Minibinder variants against Arabidopsis DOWNSTREAM OF FLC

The target was Protein DOWNSTREAM OF FLC, from Arabidopsis thaliana.

Target sequence: VGTPFHIEGSVYCDTCRFGFETIATQYIRGARVRIVCKDRVTLKSELVGVAVTGPDGKYKVAVRGDRQDQQCLAELVHSPLSRCQEADPGRSTATVILTRSNGAASTRHYANAMGFFRDEPLRGCAALRKRYLADGDNRAI

Starting binder: SKGSTPKEQKKEIKKEAKKWLDALEKAKSKKEMVKALEEFEKTIDKLYDEFKKSGVTVYLGELKDMKEDVKIFKNNIQ

A model of the two together, with the target as the first chain:
Amino acid sequence: VGTPFHIEGSVYCDTCRFGFETIATQYIRGARVRIVCKDRVTLKSELVGVAVTGPDGKYKVAVRGDRQDQQCLAELVHSPLSRCQEADPGRSTATVILTRSNGAASTRHYANAMGFFRDEPLRGCAALRKRYLADGDNRAI
Amino acid sequence: SKGSTPKEQKKEIKKEAKKWLDALEKAKSKKEMVKALEEFEKTIDKLYDEFKKSGVTVYLGELKDMKEDVKIFKNNIQ
Repeated sequence: VGTPFHIEGSVYCDTCRFGFETIATQYIRGARVRIVCKDRVTLKSELVGVAVTGPDGKYKVAVRGDRQDQQCLAELVHSPLSRCQEADPGRSTATVILTRSNGAASTRHYANAMGFFRDEPLRGCAALRKRYLADGDNRAI
Repeated sequence: SKGSTPKEQKKEIKKEAKKWLDALEKAKSKKEMVKALEEFEKTIDKLYDEFKKSGVTVYLGELKDMKEDVKIFKNNIQ
């Protein structure tokens, strides 16, 4: 039994429904996340951690055991923001690698940010669309 | 503008929102974006008072919603 892994990540509300973070993103306090590891041979899933995001939308969870033979994911469970509870399928899980087999010095691991969609975009989002999408967007109409 | 009918009020809201979106798109810094958002808040307050005084109140709720969206936007940028 070794020192636990510390997984850190964040949960946001995609206030513009763009599928990624922007300057208009709202980070979600009180969102629930779980860490699930799946055995590569038996395909059994094990819940190995749970977390709730703090005031800045970040979570930290400790997971014991080297899991070299498992595939582990952070997964969205719940958003307390009533207008922002639809998980973005492209951002609803994040891979975490929980092994020391390569001699890594750090037990701290950062998971990709995960997001829920706001039910309707904020009215200013049309202006942001040009900044984030328009330079490479040559769509007719 | 009269501003005494619902159609006239909707047209005024659309006009001011377009001016605001244009200003927000042209902003080159966070400071300029915040200034555009603050100017729009003042415009929303002005329209709210005008529509309330006119007695045609169908868009007062929409103006409140717009102000809340602007407030959220501003808070996230700052």

All structures and binding effects described here were predicted by computation, and none was measured.

1. Scoring A17E+K30R suggested far better binding to the target. The starting binder could not be placed reliably, whereas this variant had a defined interface. E17, in binder helix 1, formed a salt bridge with target R123, an interaction unavailable to alanine. R30, in helix 2, lay against target I23. The new charge pair may have helped to anchor the binder, although this variant did not separate the two edits. It became the parent.

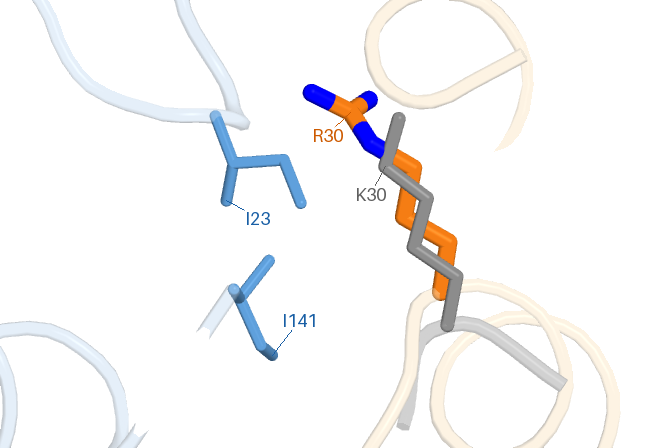
K30R beside target I23 and I141, with the old side chain in gray, the new one in orange and target residues in blue. Here and below, any dashes link polar atoms that lie close in one sampled model; the text follows the consensus of the predictions, so the two can differ.

2. A36V was a predicted gain for binding. Neither alanine nor valine at this helix 2 position kept any contact with the target, and elsewhere binder L24 lost its packing against target G124. The contacts did not explain the gain, though the larger side chain may have filled space within the binder. V36 was carried forward.

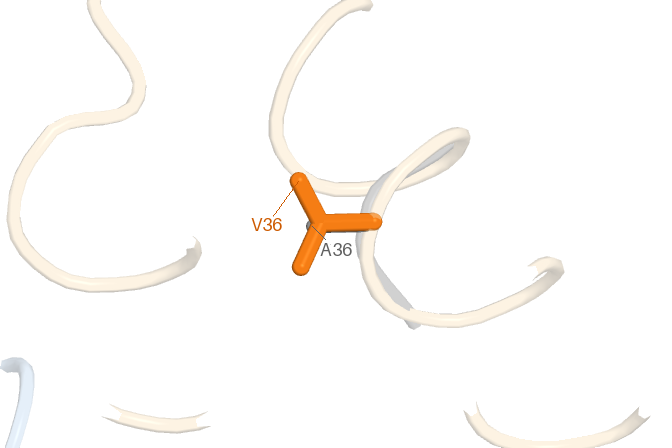
A36V in the binder, with no target residue near enough to be drawn.

3. The modelled interaction between the target and the S29N+E68N variant suffered. Binder S29, in a loop, had no lasting target contact, and N29 only grazed target I141. Position 68, in helix 3, stayed off the target with either side chain, while binder E62 gained packing against target R123. None of this accounted clearly for the loss, and the parent was retained.

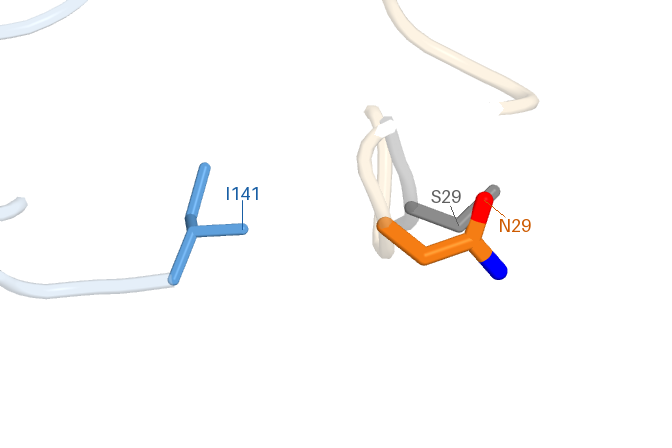
S29N shown with target I141.

4. Scoring M33H suggested that binding was probably poorer. In helix 2, histidine preserved methionine's packing against target I23 and added a hydrogen bond to target R131. Binder L24 regained contact with target G124, but the backbones of binder L24 and E25 both lost their hydrogen bonds to R131. Histidine may have drawn the arginine away from the end of helix 1, where exposed carbonyls suit a positive charge. M33 was kept.

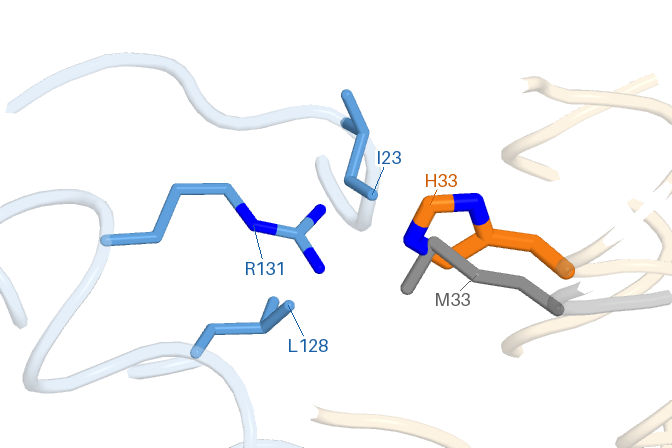
M33H among target I23, L128 and R131.

5. S4L+K19A+I72L was a computed gain for binding. Binder positions 4, in a loop, and 19, in helix 1, made no persistent target contact before or after. In helix 3, L72 rested against target L122, as isoleucine had. Leucine generally suits a helix better than isoleucine, and alanine also favors helices, so the benefit may have come through the fold. No single edit could be credited, and all three entered the parent.

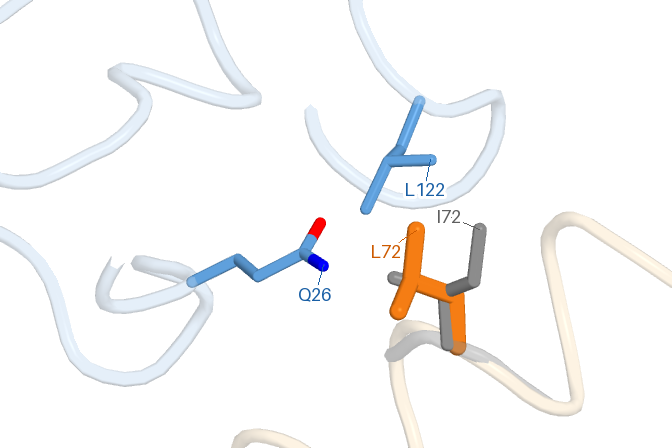
I72L next to target Q26 and L122.

6. The predicted interaction between the target and the K14N+D22K+K64E variant was essentially unaffected. Binder positions 14 and 22 in helix 1 and 64 in helix 3 did not engage the target in either form. Elsewhere, binder R30 replaced M33 against target I23, and binder L24 reached target G124. Binder E25 lost its backbone hydrogen bond to target R131, and binder D69 its salt bridge with target R123. These shifts apparently balanced or mattered little, and the edits were dropped.

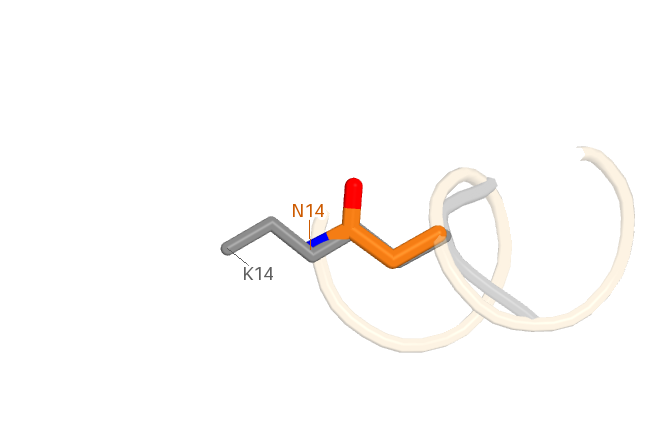
K14N in the binder, with no target residue within drawing range.

7. Scoring W20Y+L21D suggested poorer binding. In helix 1 of the parent, W20 covered target R123 and G124, and L21 also met G124. Y20 kept both contacts and added a hydrogen bond to the R123 backbone, but D21 only brushed target G124, A126 and A127. Among other shifts, binder D69 lost its salt bridge with R123, and binder F73 left target L122. A short, charged aspartate plausibly suited this glycine and alanine surface less than leucine did, though its effect was not isolated. The parent stood.

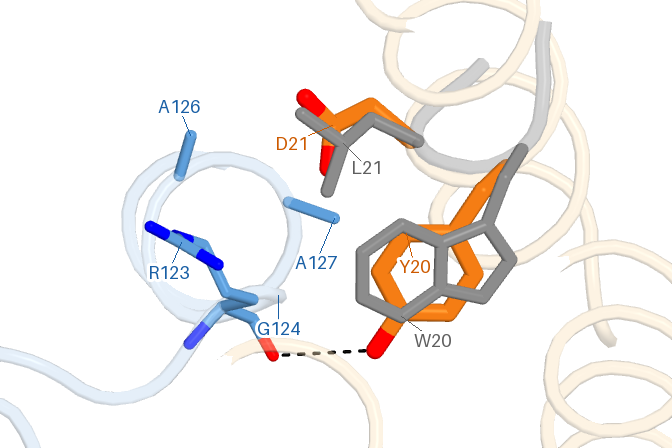
W20Y+L21D facing target R123, G124, A126 and A127.

8. W20Y+L21Q was a large predicted loss for binding. Y20 retained only target G124 of tryptophan's two partners, and Q21 traded leucine's packing against G124 for glancing contact with target R123 and A127. Binder D69 lost its salt bridge with target R118 and its packing against R123, and binder E25 lost its backbone bond to target R131. New packing elsewhere evidently did not compensate. Alongside Y20, neutral glutamine fared worse than aspartate, so negative charge at position 21 could not explain both losses. Neither edit was kept.

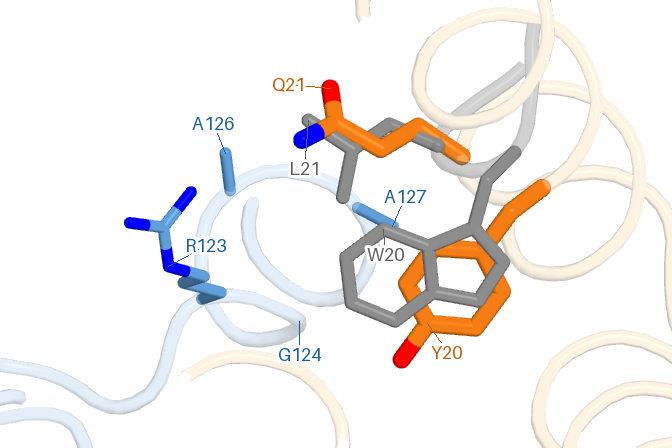
W20Y+L21Q shown with target R123, G124, A126 and A127.

9. The modelled interaction between the target and the D69W+L72Q variant suffered severely. In helix 3 of the parent, D69 formed salt bridges with target R118 and R123, lay against target L122 and R123, and hydrogen-bonded to the R123 backbone. Binder L72 also leaned on L122. The variant had no dependable placement, so its contacts could not be read. Tryptophan could have crowded the site while removing the carboxylate, and glutamine could have weakened the nonpolar packing. Both edits were discarded.

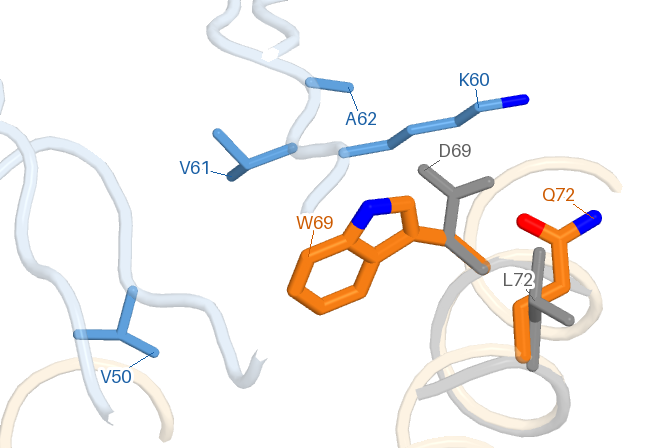
D69W+L72Q with the old binder laid onto the new pose, showing target V50, K60, V61 and A62.

10. Scoring W20F suggested roughly unchanged binding. The smaller ring in helix 1 stayed against target G124 but no longer reached target R123, which also lost its packing with binder M66 and its salt bridge with binder D69. Meanwhile, binder L24 met G124, and binder R30 gained packing against target I23 and a backbone-to-backbone hydrogen bond with target I141. A nonpolar ring over the glycine, whose lack of a side chain lets flat groups approach closely, appeared sufficient. W20 remained in the parent.

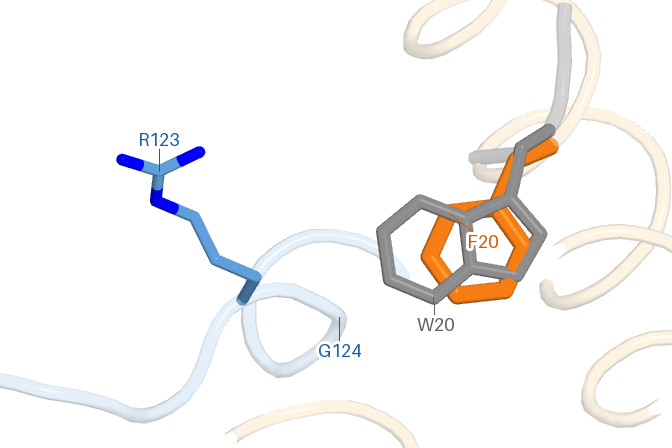
W20F beside target R123 and G124.

11. R30K was about binding-neutral in the prediction. It restored the starting residue in helix 2, where the parent's arginine by now only skimmed target I23, and lysine did the same. Either long, basic side chain seemed acceptable. This pointed to A17E as the likelier source of the gain in variant 1, although the background had changed since then. R30 was retained.

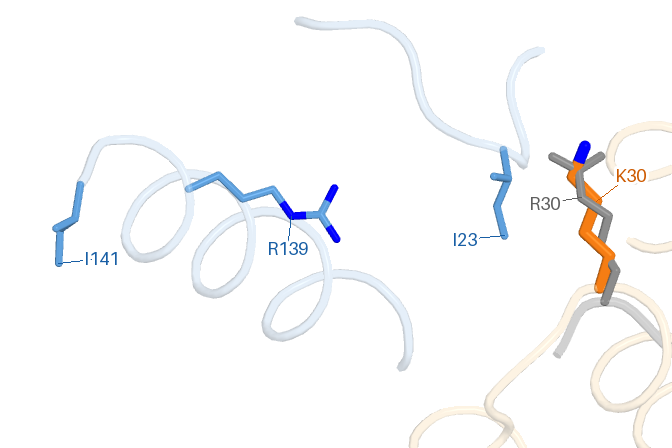
R30K near target I23, R139 and I141.

12. The computed interaction between the target and the M66Q variant was largely unaffected. Glutamine, similar in length to methionine, kept this helix 3 position against target R123. Binder D69 lost its salt bridges with target R118 and R123, and binder L24 replaced L21 against target G124. Binder E25 and R30 gained packing with target K130 and I23, respectively. Position 66 thus tolerated a polar side chain, and the D69 salt bridges looked dispensable. The edit was not adopted.

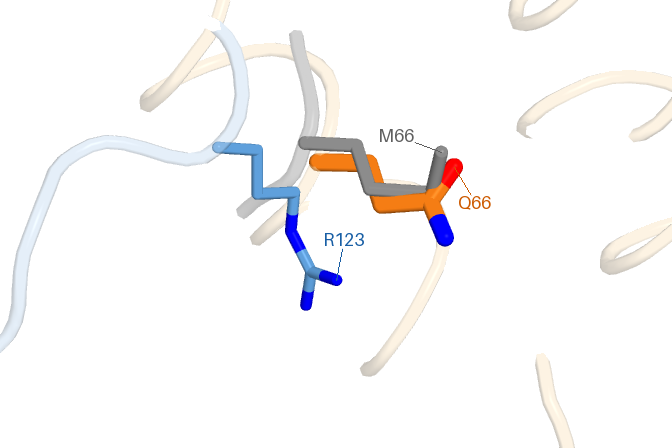
M66Q shown with target R123.

13. Scoring K15E+L37S suggested better binding. Neither binder position 15, in helix 1, nor 37, in helix 2, held a target contact before or after. New packing appeared between binder E17 and target R123, binder L21 and target A126, and binder R30 and target I23, while binder D69 lost both salt bridges. The edits may have altered how the helices sat on the target, but their separate effects were unknown. This variant became the parent.

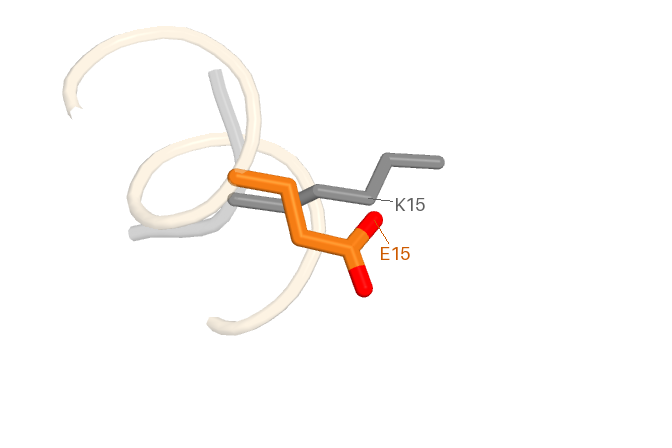
K15E in the binder, with no target residue close enough to appear.

14. D69W+F73L was a large loss for predicted binding. Both edits lay in helix 3. The parent's D69 still nestled against target L122 and R123 and hydrogen-bonded to the R123 backbone, while its F73 spanned target A24, L122, G124 and L128. The variant could not be positioned with confidence. The same had happened in variant 9, making the shared D69W a suspect, but it was never tested alone, and leucine may also have been too small to replace the ring. The parent was kept.

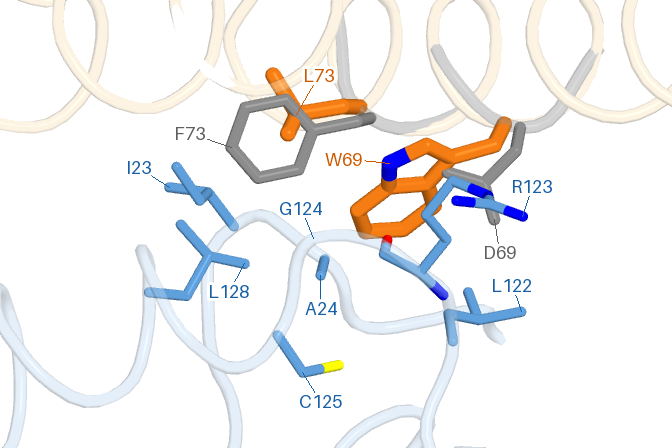
D69W+F73L with the old binder superposed on the new pose, showing target residues including A24, L122, R123, G124 and L128.

15. The predicted interaction between the target and the A23S+E25L variant was about unchanged. In binder helix 1, position 23 stayed clear of the target. Binder E25 had touched target A127 and formed a salt bridge with target K130. L25 gave up both but packed against K130, and binder L24 picked up target G124. The backbone hydrogen bond from position 25 to target R131 survived. Nonpolar contact with the lysine's long side chain may have offset the lost charge pair. Neither edit was carried forward.

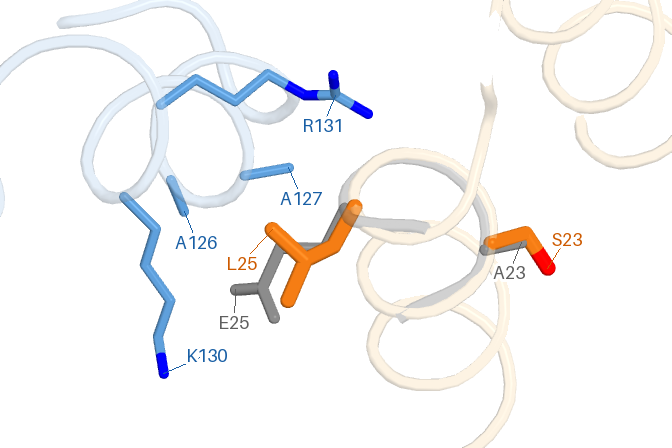
A23S+E25L shown with target A126, A127, K130 and R131.

16. L21D+E25L+L72Q was a computed loss for binding. In helix 1, D21 made only faint contact where leucine had covered target G124 and A126, and L25 behaved as in variant 15. In helix 3, Q72 stayed against target L122 and added a hydrogen bond to target Q26. Other gains included the salt bridge from binder D69 to target R118, but target R123 lost its backbone bond to D69 and its packing with binder E17, and binder N76 left target T25. Since E25L had been tolerated earlier, L21D or L72Q seemed the likelier cause. The edits were not kept.

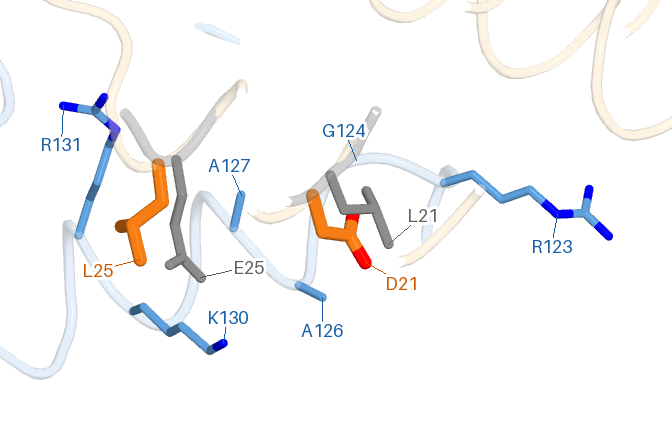
L21D+E25L facing target R123, G124, A126, A127, K130 and R131.

The best design overall was variant 13, carrying S4L+K15E+A17E+K19A+K30R+A36V+L37S+I72L. It had a confidently modelled interface and was predicted to bind far better than the start.

Final binder: SKGLTPKEQKKEIKEEEKAWLDALEKAKSRKEMVKVSEEFEKTIDKLYDEFKKSGVTVYLGELKDMKEDVKLFKNNIQ

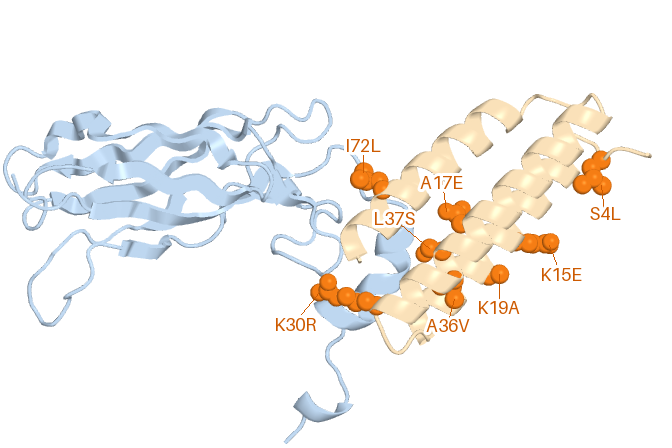
The final complex, with the target in pale blue, the binder in pale orange and side chains that differ from the start as orange spheres.

The predictions favored a binder that covered two stretches of the target, L122 to R131 and I23 to Q26. In helix 1, this meant an acidic E17 paired with target R123, tryptophan or phenylalanine at position 20 over target G124, and a nonpolar L21 against target G124 and A126. The backbones of binder L24, E25 and A27 held target R131. In helix 2, the flexible, nonpolar M33 lay against target I23 and R131, and position 30 accepted arginine or lysine. In helix 3, the favored residues were a small D69 bonded to the target R123 backbone, an aliphatic L72 on target L122 and an aromatic F73 bridging both stretches, with methionine or glutamine at position 66. Binder N76 and I77 completed the contact around target A24 but were never varied.

The predictions disfavored combinations that put aspartate or glutamine at binder position 21 or tryptophan at 69, and probably also histidine at 33. New hydrogen bonds did not ensure better predicted binding, and the salt bridges from binder positions 25 and 69 could be given up. Preserving close packing and the hydrogen bonds involving backbone atoms appeared the safer course, and some predicted gains came from residues with no lasting target contact.